Biochemist: The target is MazF, the transcriptional modulator of MazE/toxin.

Target sequence: MTRIGITPDQGDIVLIPIPFTDLSSQKRRPVIIISNDHYNQTAADMVVVAMTSNPVLTPYSFTITSADLVLGTLNRPGIVRVDTIYTLHQTLITRTFGRVNIRTLNRIRALLRELTAQKPDNRPA

Starting minibinder: MTPAELAAELNRLLRELKRKRPNKAKEIRDMHAYFKSEGEARGETDEQAKSRLEYAIRKTRRALQ

Folding the sequences together gives this model.
């Protein structure tokens, strides 16, 4: 009930109780809000991308550190997985963890554009 | 604005919000206190302190609308 009071903004990092294949000692996982501010103010849901401490990089993931945040800290480098996308109800937010800087948010946007871009079939003959 | 000036502005806005929406004011105050404690423990710079304060101010102003 108390989490309803703070509307998330695009670029916020929030904790949710949805388990990923993360460390068993963690009950909550960080996600980054990618839905725009108008969506977040008018909908009950939010669109997010996953963060993980697993250091395995994929083509649509990248590493961030505390230097990439305008708010909050990371005790160890985190991996943003831009191709791991969820639509979640805003009441799942248990707390605000932090906020990425604009450069990091723009990097997420660029990877989303690349992920969703129409691609010709370039397989070699 | 300096961190001290931003802190004064945040306190003014939170007092206003507390009169209208005391539970919302408490949520923002608690969130800000958490980040303030973490930032100070880690030796936050003035720029980091300003970012923390500006974030809380933005949330408070939104809640007053």
């Amino acid at each position: 009930m108390t989490r309803i009071g703070i509307t998330p903004d695009q670029g916020d990092i929030v904790l949710i109780p949805i388990p990923f294949t993360d460390l068993s000692s963690q009950k909550r996982r960080p996600v980054i809000i990618i839905s725009n501010d108008h969506y977040n103010q008018t909908a009950a849901d939010m669109v997010v991308v996953a963060m993980t401490s697993n250091p395995v990089l994929t083509p649509y993931s990248f590493t961030i550190t505390s230097a990439d945040l305008v708010l909050g800290t990371l005790n160890r480098p985190g991996i943003v997985r831009v191709d791991t996308i969820y639509t979640l109800h805003q009441t799942l937010i248990t707390r605000t963890f932090g906020r990425v800087n604009i450069r990091t948010l723009n990097r997420i946007r660029a990877l989303l554009r690349e992920l969703t871009a129409q691609k010709p079939d370039n397989r070699p003959a | 604005m300096t961190p001290a000036e931003l802190a004064a502005e945040l306190n003014r806005l939170l007092r206003e919000l507390k009169r209208k929406r005391p539970n919302k004011a408490k949520e923002i105050r608690d969130m800000h206190a958490y980040f303030k404690s973490e930032g100070e423990a880690r030796g936050e710079t003035d720029e980091q302190a300003k970012s923390r304060l500006e974030y809380a101010i933005r949330k408070t102003r939104r809640a007053l609308q």

Structural biologist: Every structure and binding outcome here is a prediction, with no measurement behind it.

Biochemist: What does E38Y, in the binder's second helix, do?

Structural biologist: Computed binding goes down sharply. Glu38 only grazes the target's Thr73, and the tyrosine variant cannot be placed reliably, so contacts offer no explanation. The starting design remains our reference, the best so far.

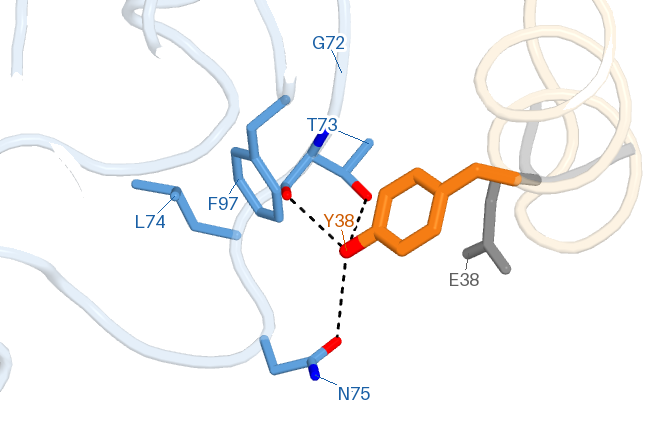
E38Y near target Gly72, Thr73 and Phe97, with the old side chain gray, the new one orange and target residues blue. Here and below, any dashes link polar atoms that lie close in one sampled model; the discussion ignores those that don't recur across predictions.

Biochemist: And S51V, in the third helix?

Structural biologist: It is a far better predicted binder and becomes the reference. Both side chains rest against target Val70, but valine probably suits that nonpolar neighbor better. Binder Glu38 also gains packing and a hydrogen bond with target Thr73.

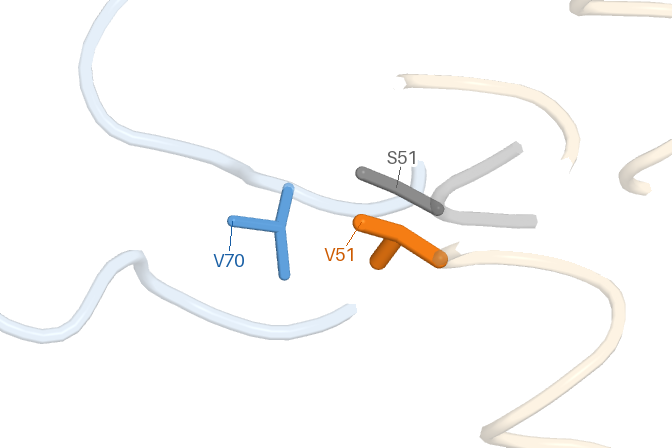
S51V beside target Val70.

Biochemist: How does Y34R, in the second helix, fare?

Structural biologist: Computed binding goes up, and the substitution is kept. Tyr34 hydrogen-bonds to target Arg95 and lies against it. Arginine keeps the packing despite their like charges, and bonds instead to the backbone of target Thr96. Whether that bond explains the gain is uncertain.

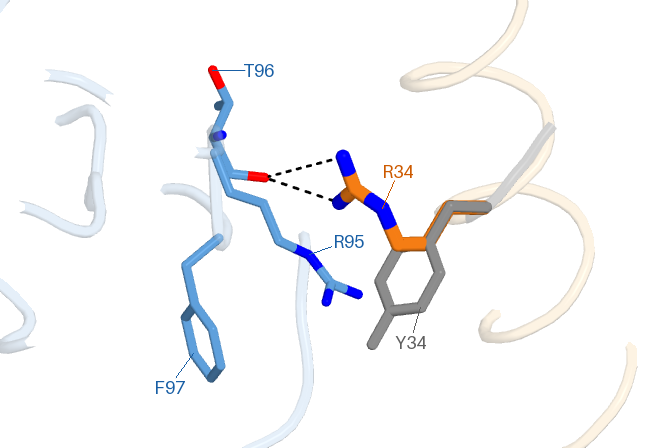
Y34R with target Arg95, Thr96 and Phe97.

Biochemist: What about F35M, next door?

Structural biologist: That is expected to be a much weaker binder. Phe35 nestles against the target's Leu71, Gly72, Thr96, Phe97 and Gly98, while methionine retains only Thr96. A flexible chain seems a poor replacement for a flat ring spanning loop and strand.

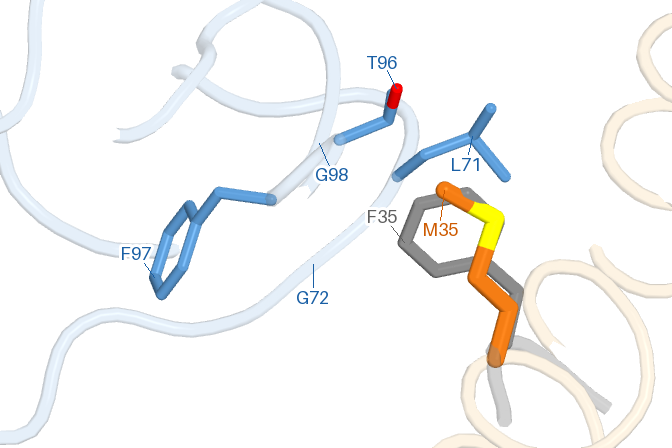
F35M among target Leu71, Gly72 and Thr96 to Gly98.

Biochemist: What happens with K59N, in the third helix?

Structural biologist: Computed binding falls steeply. Lys59 forms salt bridges with target Asp9 and Asp12 and a hydrogen bond to the Thr7 backbone. Asparagine, shorter and neutral, keeps only the contact with target Ile6, suggesting that this acidic patch needs a positive charge within reach.

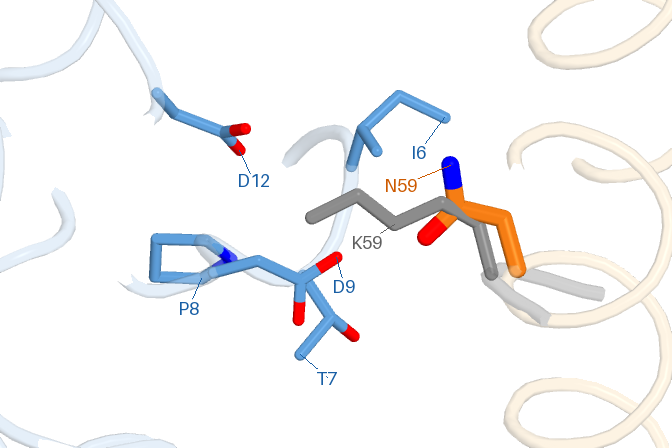
K59N with target Ile6, Thr7, Asp9 and Asp12.

Biochemist: And R34K?

Structural biologist: Predicted binding is about level, so Arg34 stays. Lysine gives up the contacts with target Arg95 and Thr96 and merely brushes Phe97. Those contacts therefore look dispensable, and the advantage over tyrosine may lie in something both residues share, such as positive charge.

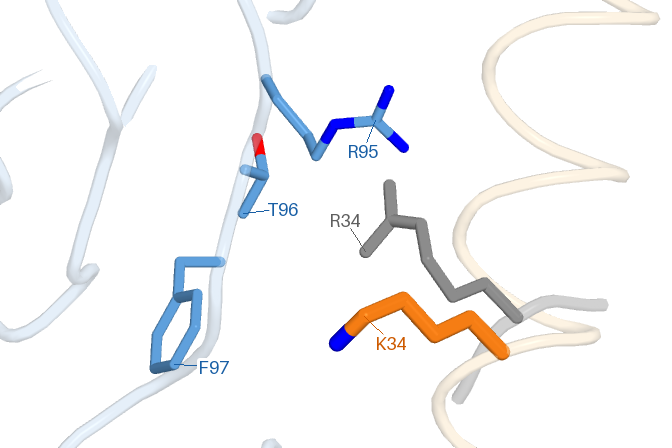
R34K near target Arg95, Thr96 and Phe97.

Biochemist: Suppose a trial pairs R42E in the second helix with Y55Q in the third?

Structural biologist: The result is a far poorer predicted binder, with no dependable placement on the target. In the reference, Arg42 hydrogen-bonds to target Thr73, while Tyr55 bonds to target Asp12 and lies against it, Leu71 and Arg99. Losing the ring could be costly, but this trial cannot separate the substitutions.

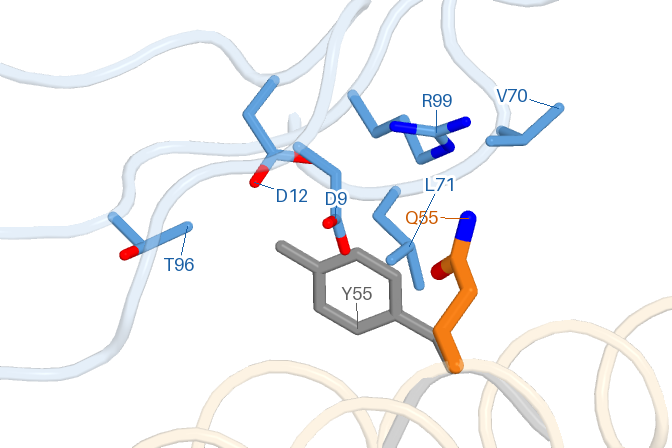
Y55Q laid onto the reference pose, near target Asp12, Leu71 and Arg99.

Biochemist: What about F35Q with E40R, both in the second helix?

Structural biologist: Computed binding goes down a long way. Polar Gln35 scarcely reaches target Leu71, and binder position 40 has no lasting contact before or after. The lost phenylalanine packing is the likelier cause, though it is not isolated here.

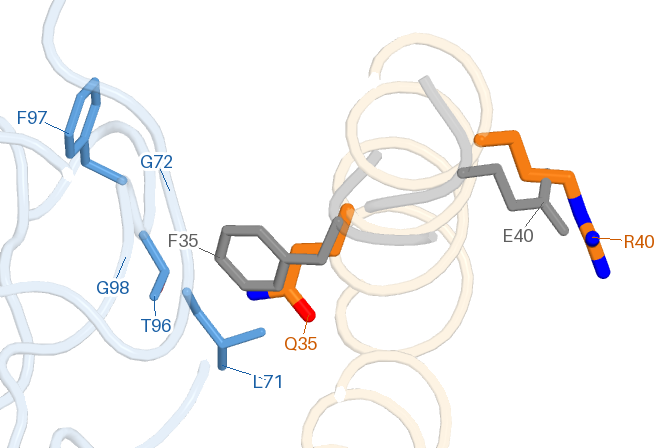
F35Q and E40R with target Leu71, Gly72 and Thr96 to Gly98.

Biochemist: How does F35W compare with the reference?

Structural biologist: It is a much poorer predicted binder. Tryptophan keeps most of the ring's contacts and adds a hydrogen bond to the target's Phe97 backbone, but loses Gly72. Binder Arg34 and Arg62 also lose their packing against target Arg95 and Gln41, respectively, so the bulkier ring may shift the interface.

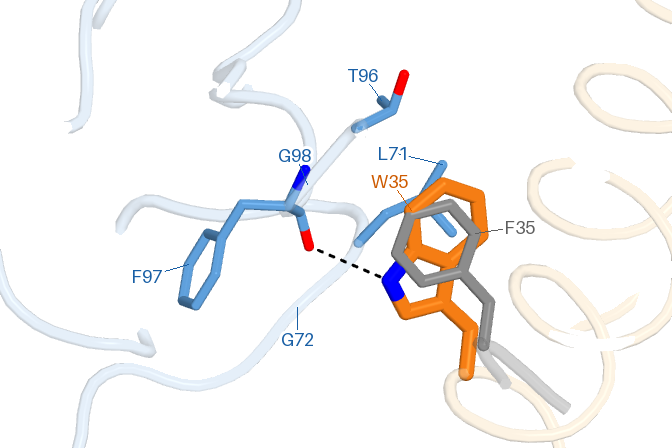
F35W among target Leu71, Gly72 and Thr96 to Gly98.

Biochemist: And V51E?

Structural biologist: Computed binding hardly moves, and Val51 stays. Glutamate still leans on target Val70, and binder Arg21 gains a hydrogen bond to the target's Arg3 backbone. So valine's advantage over serine may reflect extra carbon for packing, which glutamate also supplies.

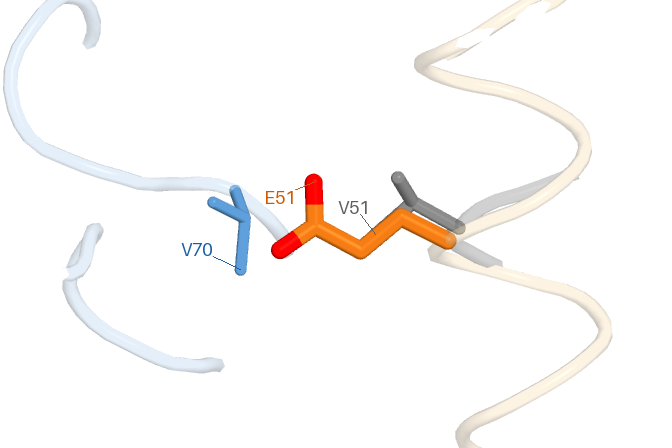
V51E beside target Val70.

Biochemist: What does K59R do?

Structural biologist: We would expect a far weaker binder. Arginine preserves the salt bridges to target Asp9 and Asp12 and the bond to Thr7, but loses Ile6, while binder Lys24 loses its packing against target Gly5. Charge alone appears insufficient, and lysine's slimmer shape may matter.

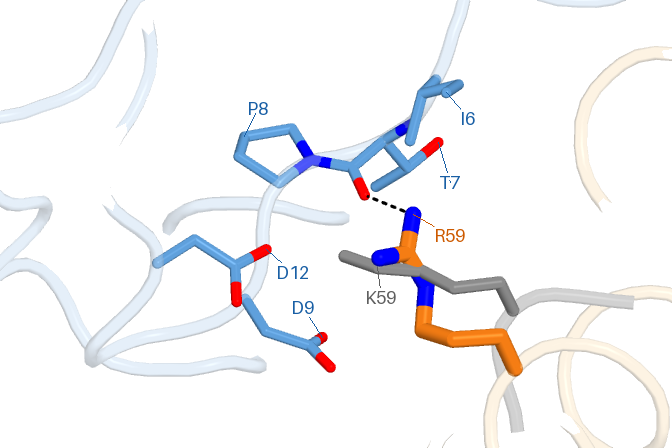
K59R with target Ile6, Thr7, Asp9 and Asp12.

Biochemist: And E38T?

Structural biologist: Predicted binding is essentially unchanged, so the reference stands. Glutamate skims target Gly72 and Thr73, and threonine only Thr73. Binder Arg42 trades its hydrogen bond to that residue for packing, and Lys24 gains a bond to the target's Arg3 backbone.

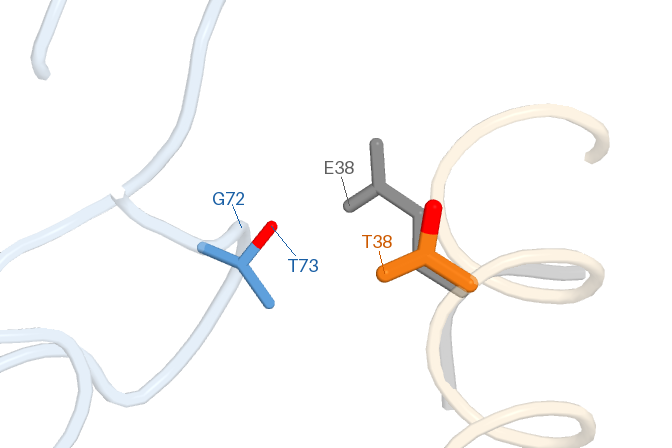
E38T near target Gly72 and Thr73.

Biochemist: What comes of F35L?

Structural biologist: Computed binding goes down, though less than with the other replacements here. Leucine holds on to target Leu71 alone. It is hydrophobic, but apparently too small to cover the surface that phenylalanine does.

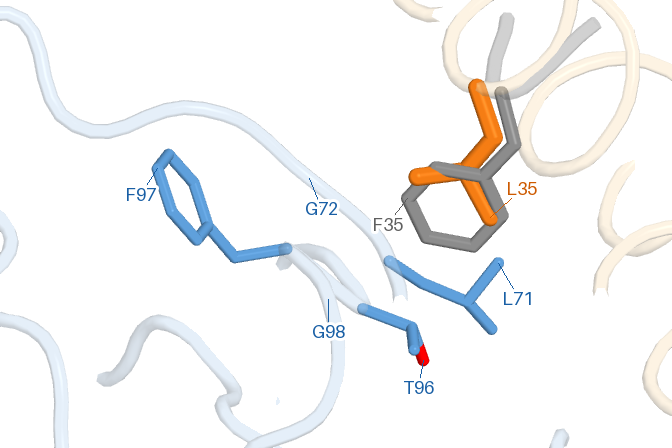
F35L among target Leu71, Gly72 and Thr96 to Gly98.

Biochemist: How about I28M, in the second helix?

Structural biologist: It is a comparable predicted binder, and Ile28 stays. Either side chain sits against target Ile6, which seems to accept both nonpolar shapes. Binder Lys24 loses packing with target Gly5 and gains a bond to the Arg3 backbone.

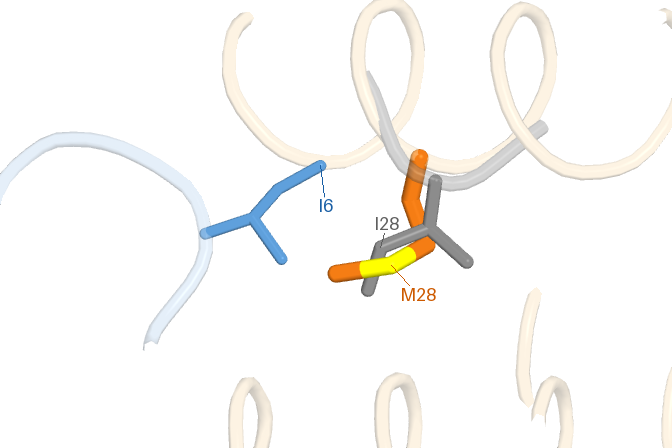
I28M beside target Ile6.

Biochemist: And K24Q together with E38Q, in the same helix?

Structural biologist: This is expected to be a stronger binder, and it becomes the reference. Lys24 touches target Gly5 and hydrogen-bonds to its backbone, whereas Gln24 bonds to the backbone of target Arg3. Gln38 sheds a negative charge and still only skims target Gly72 and Thr73. Either substitution, or both, could be responsible.

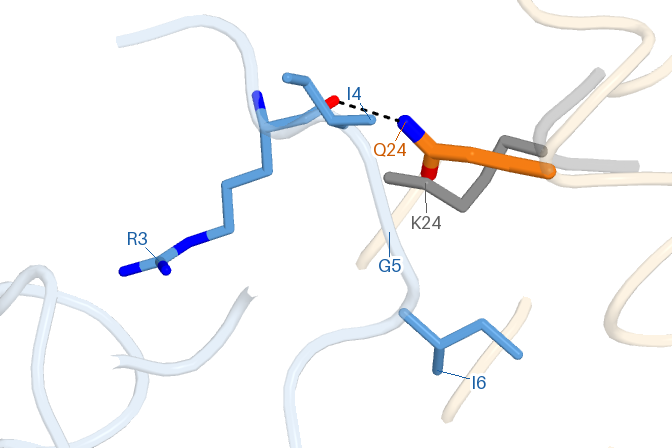
K24Q alongside target Arg3 to Ile6.

Biochemist: What does R62H, in the third helix, do?

Structural biologist: Computed binding holds about steady, and Arg62 is retained. Arginine forms a salt bridge with target Asp9 and rests against Thr7 and Gln41, while histidine makes only glancing contact with Asp9 and Gln41. That bridge seems to contribute little.

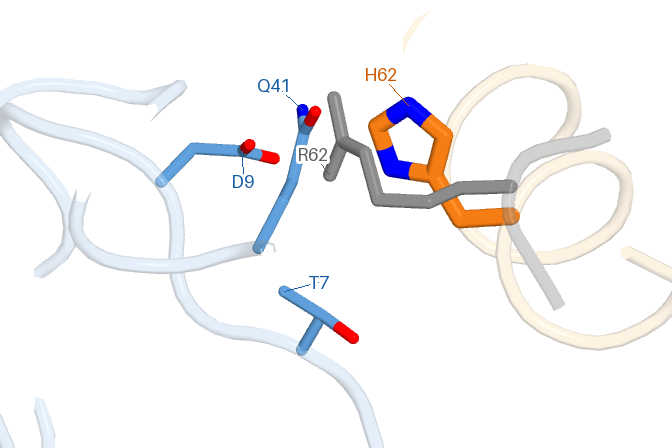
R62H with target Thr7, Asp9 and Gln41.

Biochemist: And R42G?

Structural biologist: There is no real change in predicted binding, so the reference stands. Glycine loses the hydrogen bond to target Thr73 without evident cost. That points toward Y55Q in the earlier pair, although glutamate at binder position 42 could carry its own penalty.

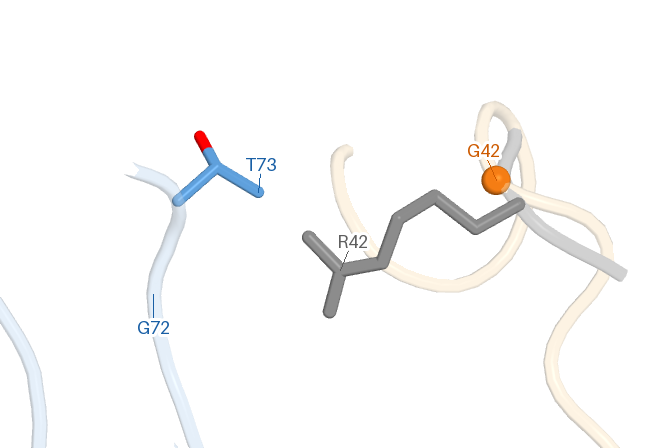
R42G near target Gly72 and Thr73.

Biochemist: Which design comes out best overall?

Structural biologist: The one carrying K24Q, Y34R, E38Q and S51V. It is a far better predicted binder than the start, with a confidently modelled interface.

Its sequence: MTPAELAAELNRLLRELKRKRPNQAKEIRDMHARFKSQGEARGETDEQAKVRLEYAIRKTRRALQ

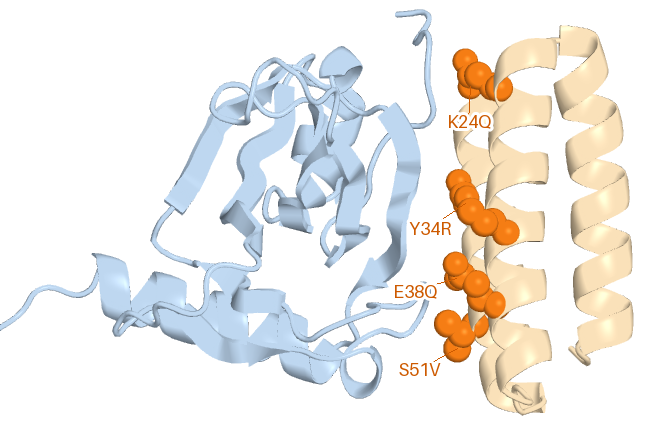
The final complex, with the target pale blue, the binder pale orange and side chains that differ from the start as orange spheres.

Biochemist: So what does this target want from a binder?

Structural biologist: The predictions favor two clear anchors: Phe35, spread across the target's Leu71, Gly72 and Thr96 to Gly98, and Lys59, pairing with target Asp9 and Asp12 while touching Ile6. Binder Tyr55 is probably another, though it is never changed alone.

Around these, they favor valine or glutamate over serine at binder position 51, arginine or lysine over tyrosine at 34, and glutamines at 24 and 38 taken together. Position 28 accepts either nonpolar residue tried, and the arginines at 42 and 62 look replaceable. They argue against tyrosine at 38 and against replacing Phe35 or Lys59, even with close chemical relatives.